Engineer: The target is the head stabilization/decoration protein: MITAQYSDIVLGKVDSSDAGYNFKEMEITLTEHHHAGTVVTKTGTIANDDGSDVYGVLVDRALVKDAGKVHLAEPLQTGQKYKLVVAVHGVTFAKDKLLGSNGEAAKQAVIEKLEALGNKVHVQTLGEE

The starting minibinder is: GDREFLRFSYDILKAYRDGRASEEDIYNIEFMLYQGEYGEDEKLRIMMRIAFFEYLDNVKSKEDLIRRVEKVLRFLERLLQ

In silico complex, binder last:
Amino acid sequence: MITAQYSDIVLGKVDSSDAGYNFKEMEITLTEHHHAGTVVTKTGTIANDDGSDVYGVLVDRALVKDAGKVHLAEPLQTGQKYKLVVAVHGVTFAKDKLLGSNGEAAKQAVIEKLEALGNKVHVQTLGEE
Amino acid sequence: GDREFLRFSYDILKAYRDGRASEEDIYNIEFMLYQGEYGEDEKLRIMMRIAFFEYLDNVKSKEDLIRRVEKVLRFLERLLQ
Repeated sequence: MITAQYSDIVLGKVDSSDAGYNFKEMEITLTEHHHAGTVVTKTGTIANDDGSDVYGVLVDRALVKDAGKVHLAEPLQTGQKYKLVVAVHGVTFAKDKLLGSNGEAAKQAVIEKLEALGNKVHVQTLGEE
Repeated sequence: GDREFLRFSYDILKAYRDGRASEEDIYNIEFMLYQGEYGEDEKLRIMMRIAFFEYLDNVKSKEDLIRRVEKVLRFLERLLQ
């Protein structure tokens, strides 16, 4: 699976009267490795594999390859800036959908940092998704 | 304004449900949110975007899309009061 949809990545969240608790809108300059599920820094760059600069997880539907009819200007272009949604607090993520450097699976240090920031990272049972 | 955008979105989704608008019209609403020109309230923009993610993600069929649009309509009704 090259990209995941929002519901594949976000398995749950703490309900809040303030949507800004769980999510932020960030201006991100896209690279070829920004996908739904990519772990990013406060400036929208891809987080370091050592977890030192993890901020949140990119969950915006605009990045979902299989949603092809969602955006009239498809596909989004590398090098361009877009306002994209990042999950930052109180969110449960599917571990196998998280991405880090070079489009590779997020490293354990990144996972640990996401949890330290107030999220949960869930290991899904084989074959459910 | 923000309420005008909510009303516009509601009217378009209702038109889709009633067979007077296309799927393209639904996704144009989401595109307008990405442009950042509508909804002065950042929280409102995020709420709208997340509703679209949660309700319109992984659509299986046209019938499924209609059911999902009904969920978004109920969400918007709460905001419009």

Analyst: All structures and outcomes here are computed predictions, without experimental confirmation.

Engineer: How does G36->F + K43->S compare with the starting design in affinity?

Analyst: It is predicted to match closely, so the start remains the parent. Binder K43 gives up its salt bridge to target D18, and the new loop phenylalanine finds no steady partner. That bridge may be dispensable.

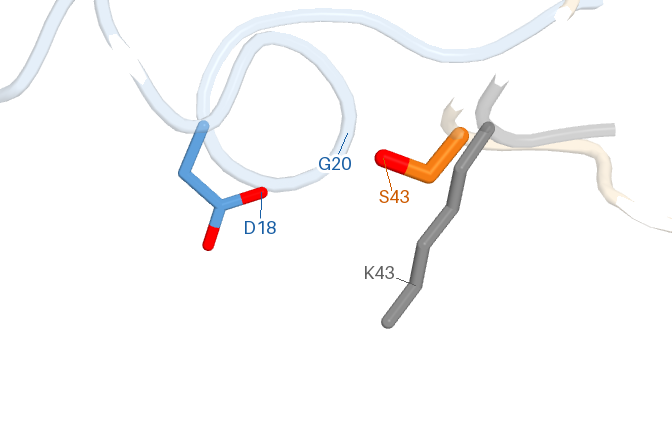
K43->S, with the old side chain gray, the new one orange, and target D18 and G20 blue. Throughout, dashed lines are the polar contacts of just the one model drawn; the text goes by what most predictions agree on, which may be fewer bonds.

Engineer: Evaluate I50->Y + F53->I: better binder, worse, or equivalent?

Analyst: Far worse, by prediction. In the parent's third helix, I50 rests against target F23, and F53 against target Y6, D60, R61 and V85. The candidate cannot be placed reliably; reshaping this hydrophobic face may spoil the fit.

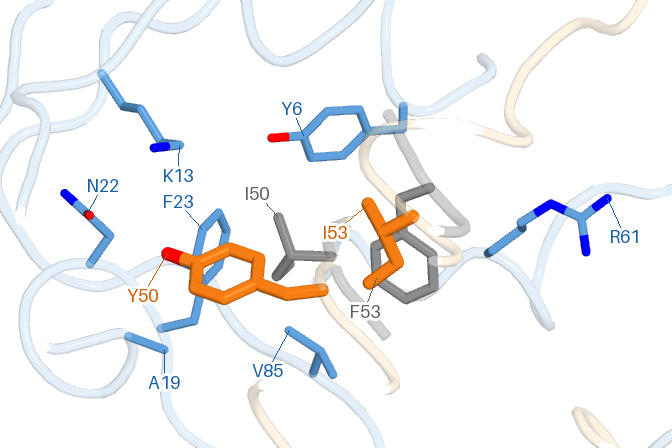
I50->Y + F53->I, with target Y6, F23, R61 and V85.

Engineer: How does E42->R + F53->N change affinity?

Analyst: It probably lowers it. Arginine could relieve repulsion from target E25, but losing the binder's aromatic ring may cost more. The modelled placement is too uncertain to tell.

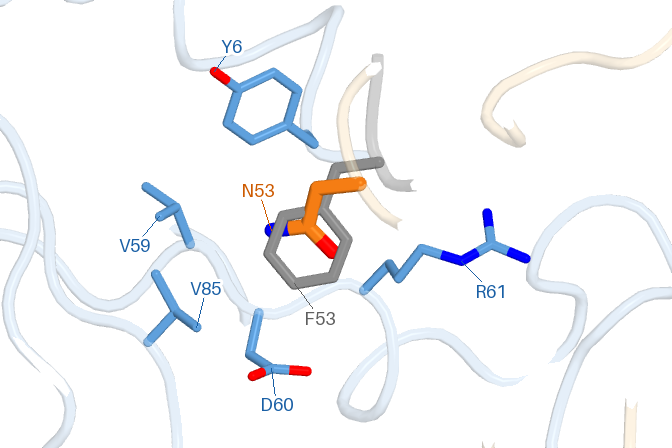
F53->N, with target Y6, D60, R61 and V85.

Engineer: How does I46->W alter recognition of the target?

Analyst: Predicted recognition worsens sharply. Binder I46 fits against target F23 and K24, whereas the candidate has no dependable binding position. Tryptophan is probably too bulky here.

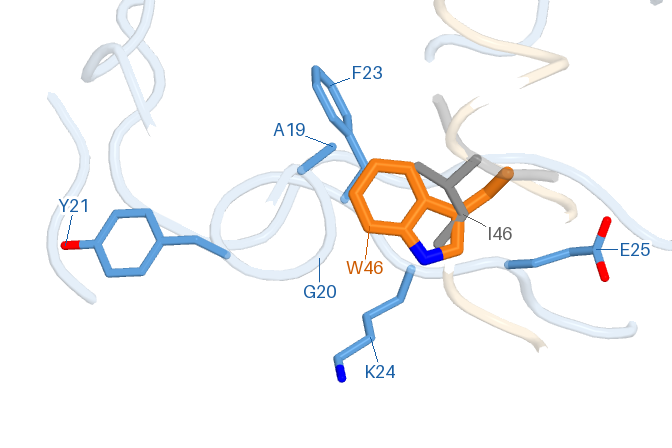
I46->W, with target F23, K24 and E25.

Engineer: Would you expect Y34->F to destabilise the complex?

Analyst: No, it is likely stabilised, and this candidate becomes the parent. Without its hydroxyl, this second-helix ring loses a hydrogen bond to target D60, keeps target A62, and reaches target L76 and Y82. That largely nonpolar patch seems to suit phenylalanine.

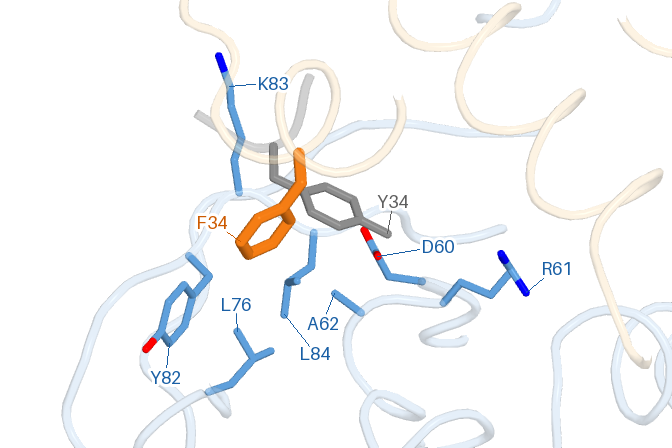
Y34->F, with target D60, A62, L76 and Y82.

Engineer: How does G39->I + M47->N compare with the parent in affinity?

Analyst: It is predicted to outperform it, and both replacements carry forward. Binder N47 settles against target A19, which methionine only grazed. Binder loop position 39 has no lasting target contact either way, so any effect there may be indirect.

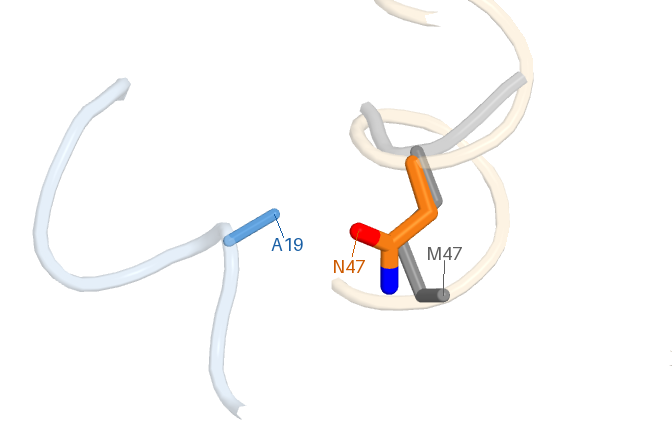
M47->N, with target A19.

Engineer: Is I50->T + L56->S a better binder, worse, or equivalent?

Analyst: Worse, as modelled. Binder T50 still meets target F23, and S56 hydrogen-bonds to target R61, as the leucine's backbone did. However, binder E54 loses its bonds to target Y6 and K13. The smaller, polar side chains may seat the helix less well.

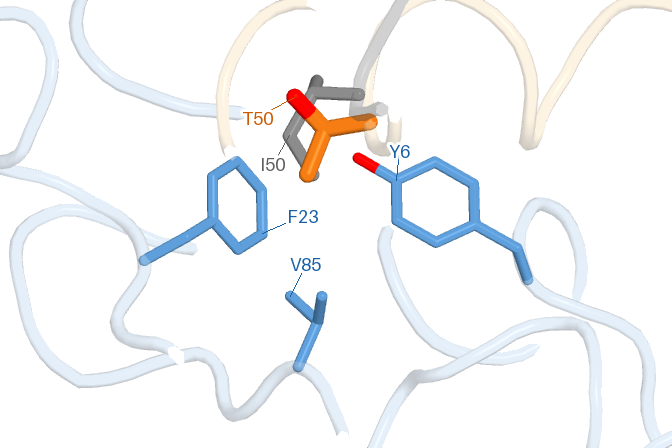
I50->T, with target Y6, F23 and V85.

Engineer: How does E30->T + F31->Q change affinity?

Analyst: It probably lowers it. In the second helix, position 30 trades a salt bridge to target R61 for contact with target L72, while position 31 moves from L72 to target A73 and E74. The binder shifts, and its F34 leaves target A62 and Y82, plausibly outweighing the new contacts.

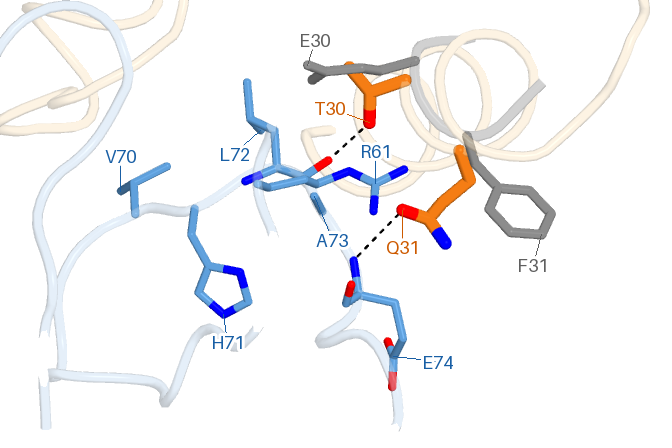
E30->T + F31->Q, with target R61, L72, A73 and E74.

Engineer: How does E42->P + F53->Y alter recognition?

Analyst: Predicted recognition improves, making this the parent. Proline removes a negative charge near target E25 and may suit the start of the third helix. Binder Y53 keeps the ring's packing and adds hydrogen bonds to target D60 and the R61 backbone. This pair alone cannot show which replacement helps.

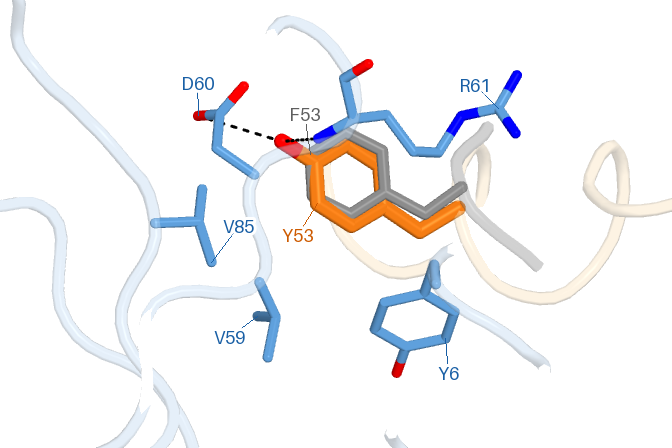
F53->Y, with target Y6, D60, R61 and V85.

Engineer: Would F31->L + R45->Y destabilise the complex?

Analyst: Yes, it likely would. Binder position 31 moves from target A73 to L72. Binder Y45 lies against target E25 and K83, but the salt bridges from binder R45 and R49 to E25 both disappear. Packing may be a poor substitute for that charge pairing.

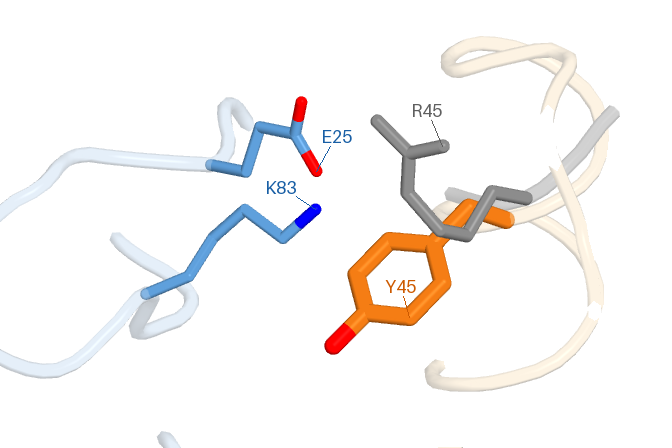
R45->Y, with target E25 and K83.

Engineer: How does E24->R compare with the parent in affinity?

Analyst: They are predicted to be about level, and the parent stays. The second-helix glutamate touches target L72, while arginine finds no regular partner, suggesting that this contact matters little.

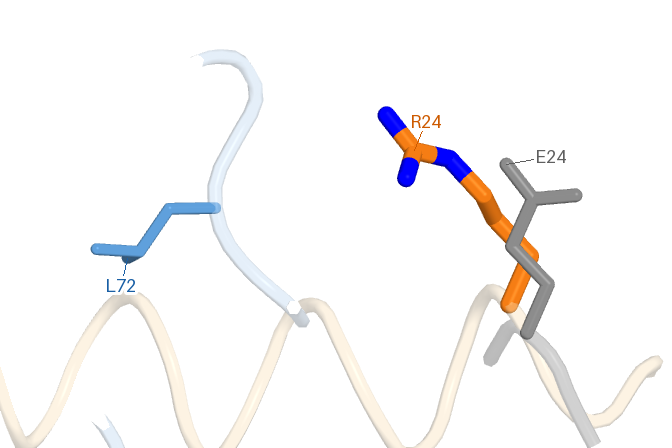
E24->R, with target L72.

Engineer: Evaluate E54->Q + L56->E: better, worse, or equivalent?

Analyst: A far worse binder, by prediction. Binder E56 forms a salt bridge with target R61, which leucine only brushed. However, binder Q54 loses the bridge to target K13 and the hydrogen bond to target Y6. The new charge pair apparently cannot compensate, and could itself be unfavorable.

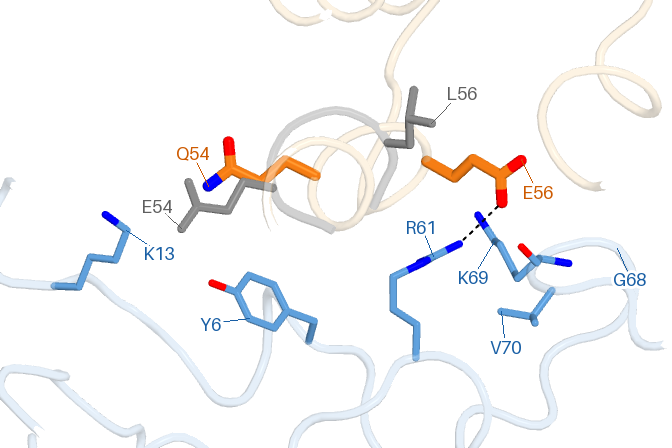
E54->Q + L56->E, with target Y6, K13 and R61.

Engineer: How does R45->L + L56->E change affinity?

Analyst: It probably lowers it greatly. Binder L45 still touches target E25 but cannot pair with its charge, and binder R49 loses its bond to the target K83 backbone. Binder E56 again bridges to target R61. Both candidates carrying it also lose an existing salt bridge, so its own effect is unclear.

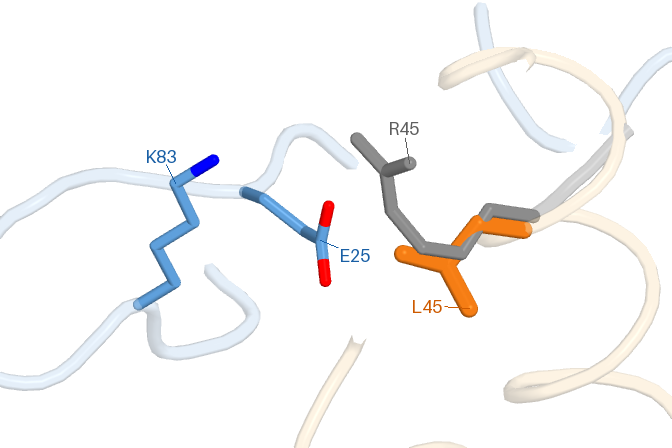
R45->L, with target E25 and K83.

Engineer: How does I39->G alter recognition?

Analyst: Predicted recognition worsens, so isoleucine stays. Neither residue holds a target contact, although binder N47 loses its packing against target D18. Direct contacts do not explain this; glycine may leave the loop too flexible.

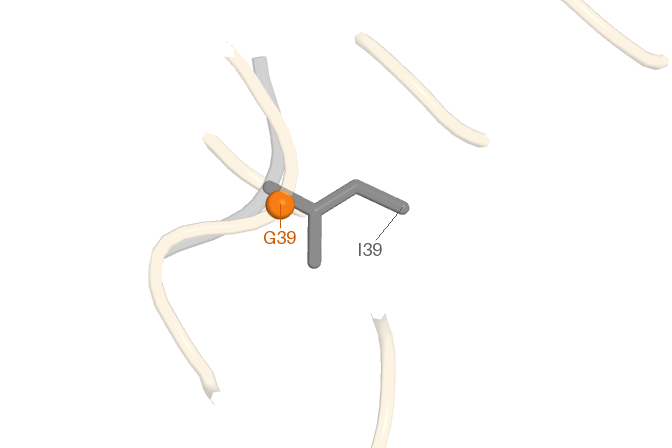
I39->G, with no target residue close enough to draw.

Engineer: Would N47->M + E54->S destabilise the complex?

Analyst: Yes, likely by a large margin. Methionine keeps contact with target A19 but loses asparagine's hydrogen bonds to target D18 and the A19 backbone. Serine gives up glutamate's bonds to target Y6 and K13. Either polar anchor could account for the drop.

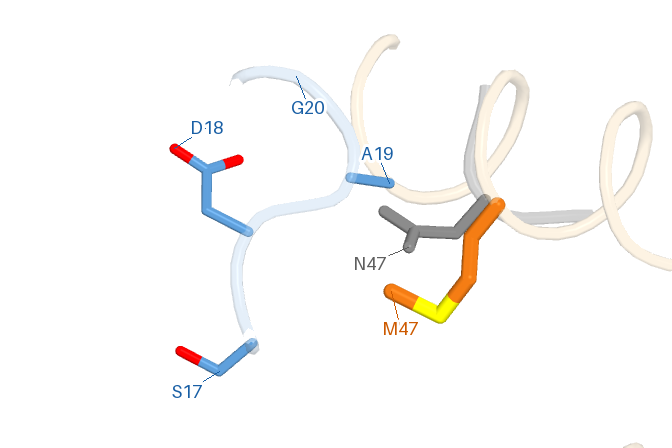
N47->M, with target D18 and A19.

Engineer: How does Y53->F compare with the parent in affinity?

Analyst: It is predicted to match closely, so the parent keeps tyrosine. The ring packing survives without the hydrogen bonds to target D60 and R61. They apparently add little, which points to E42->P as the source of the earlier gain.

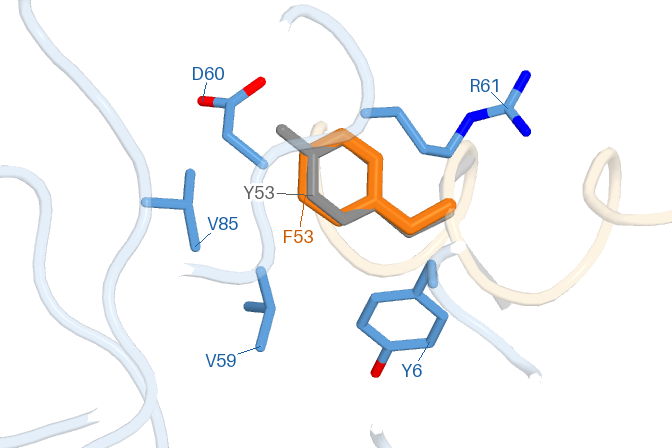
Y53->F, with target Y6, D60, R61 and V85.

Engineer: Evaluate Y53->F + Y55->L: better, worse, or equivalent?

Analyst: A better binder, as modelled, and the new parent. Since Y53->F alone is about neutral, the gain probably comes from Y55->L. Neither side chain at binder position 55 steadily touches the target, so the effect may be indirect. Binder D57 gains packing against target R61, while binder E54 loses its hold on target Y6.

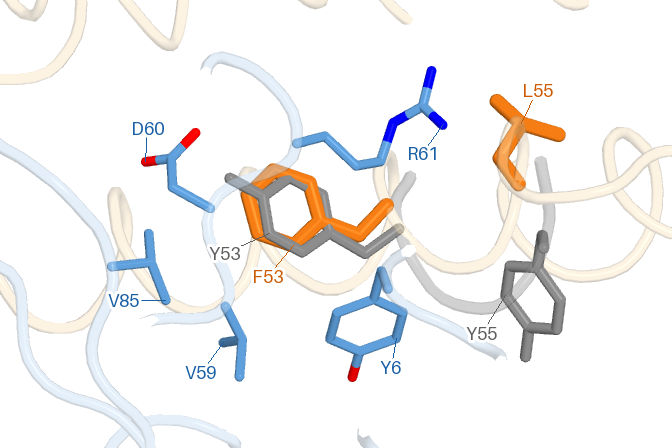
Y53->F + Y55->L, with target Y6, D60, R61 and V85.

Engineer: How does L56->Q + N58->T change affinity?

Analyst: It probably lowers it. Binder position 56 still only skims target R61. In the following loop, threonine hydrogen-bonds to target S7, which asparagine hardly reached, but binder D57 loses its packing against target R61. That loss may outweigh the added bond.

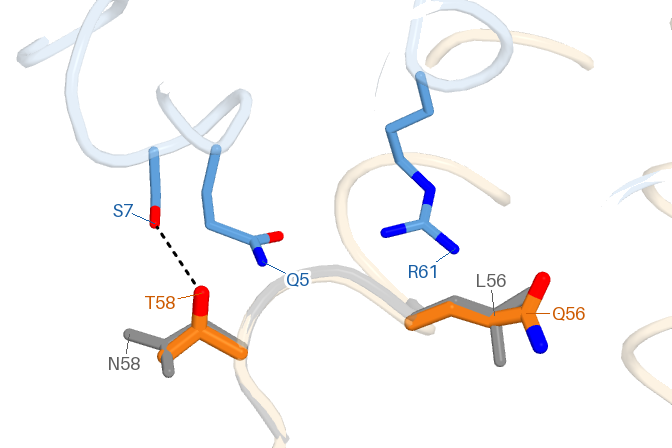
L56->Q + N58->T, with target Q5, S7 and R61.

Engineer: How does R49->K + F53->Q alter recognition?

Analyst: Predicted recognition worsens greatly. Lysine keeps the salt bridge to target E25 but loses arginine's links to target D60 and the K83 backbone. Glutamine bonds to the target backbone at V59 and R61, yet lacks the ring's packing against target Y6, D60 and V85. Both losses plausibly contribute.

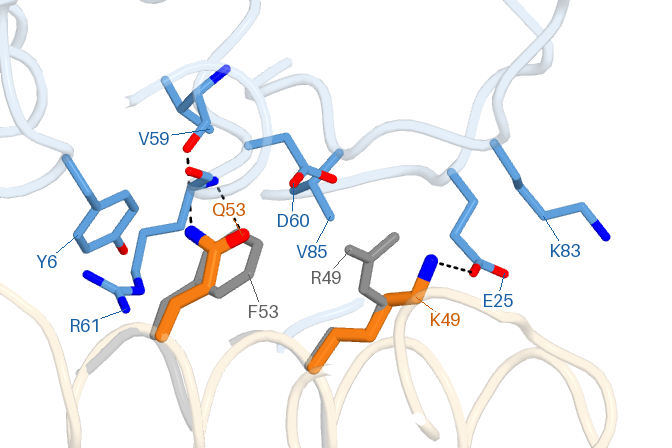
R49->K + F53->Q, with target Y6, E25, D60, R61, K83 and V85.

Engineer: Which candidate ranks best overall?

Analyst: The one carrying Y34->F + G39->I + E42->P + M47->N + Y55->L, which is predicted to bind far better than the start.

Its sequence is: GDREFLRFSYDILKAYRDGRASEEDIYNIEFMLFQGEYIEDPKLRINMRIAFFELLDNVKSKEDLIRRVEKVLRFLERLLQ

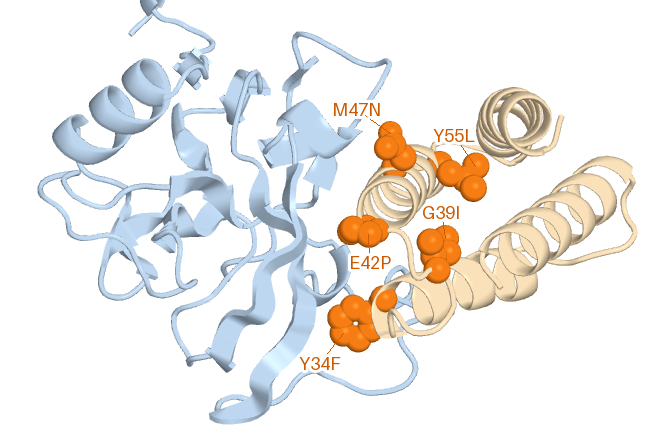
The final complex, with the target pale blue, the binder pale orange, and side chains that differ from the start as orange spheres.

Engineer: What does this target want from a binder?

Analyst: The predictions favor a hydrophobic face on the binder's third helix: I46 and I50 against target F23, and phenylalanine or tyrosine at 53 against target Y6, D60, R61 and V85. On the second helix, they prefer phenylalanine at 34, beside target A62, L76 and Y82.

Polar partners surround that core. Binder R45 and R49 pair with target E25, R49 also with target D60, binder E30 with target R61, and binder E54 with target K13, while binder N47 hydrogen-bonds to target D18 and A19. These are only changed in paired replacements, so their individual worth is uncertain. Binder I39, P42 and L55 also appear helpful despite little or no target contact.

The predictions argue against tryptophan at binder position 46 and glycine at 39, and probably against a nonaromatic residue at 53, an acid at 42 near target E25, or trading those surrounding salt bridges for new contacts.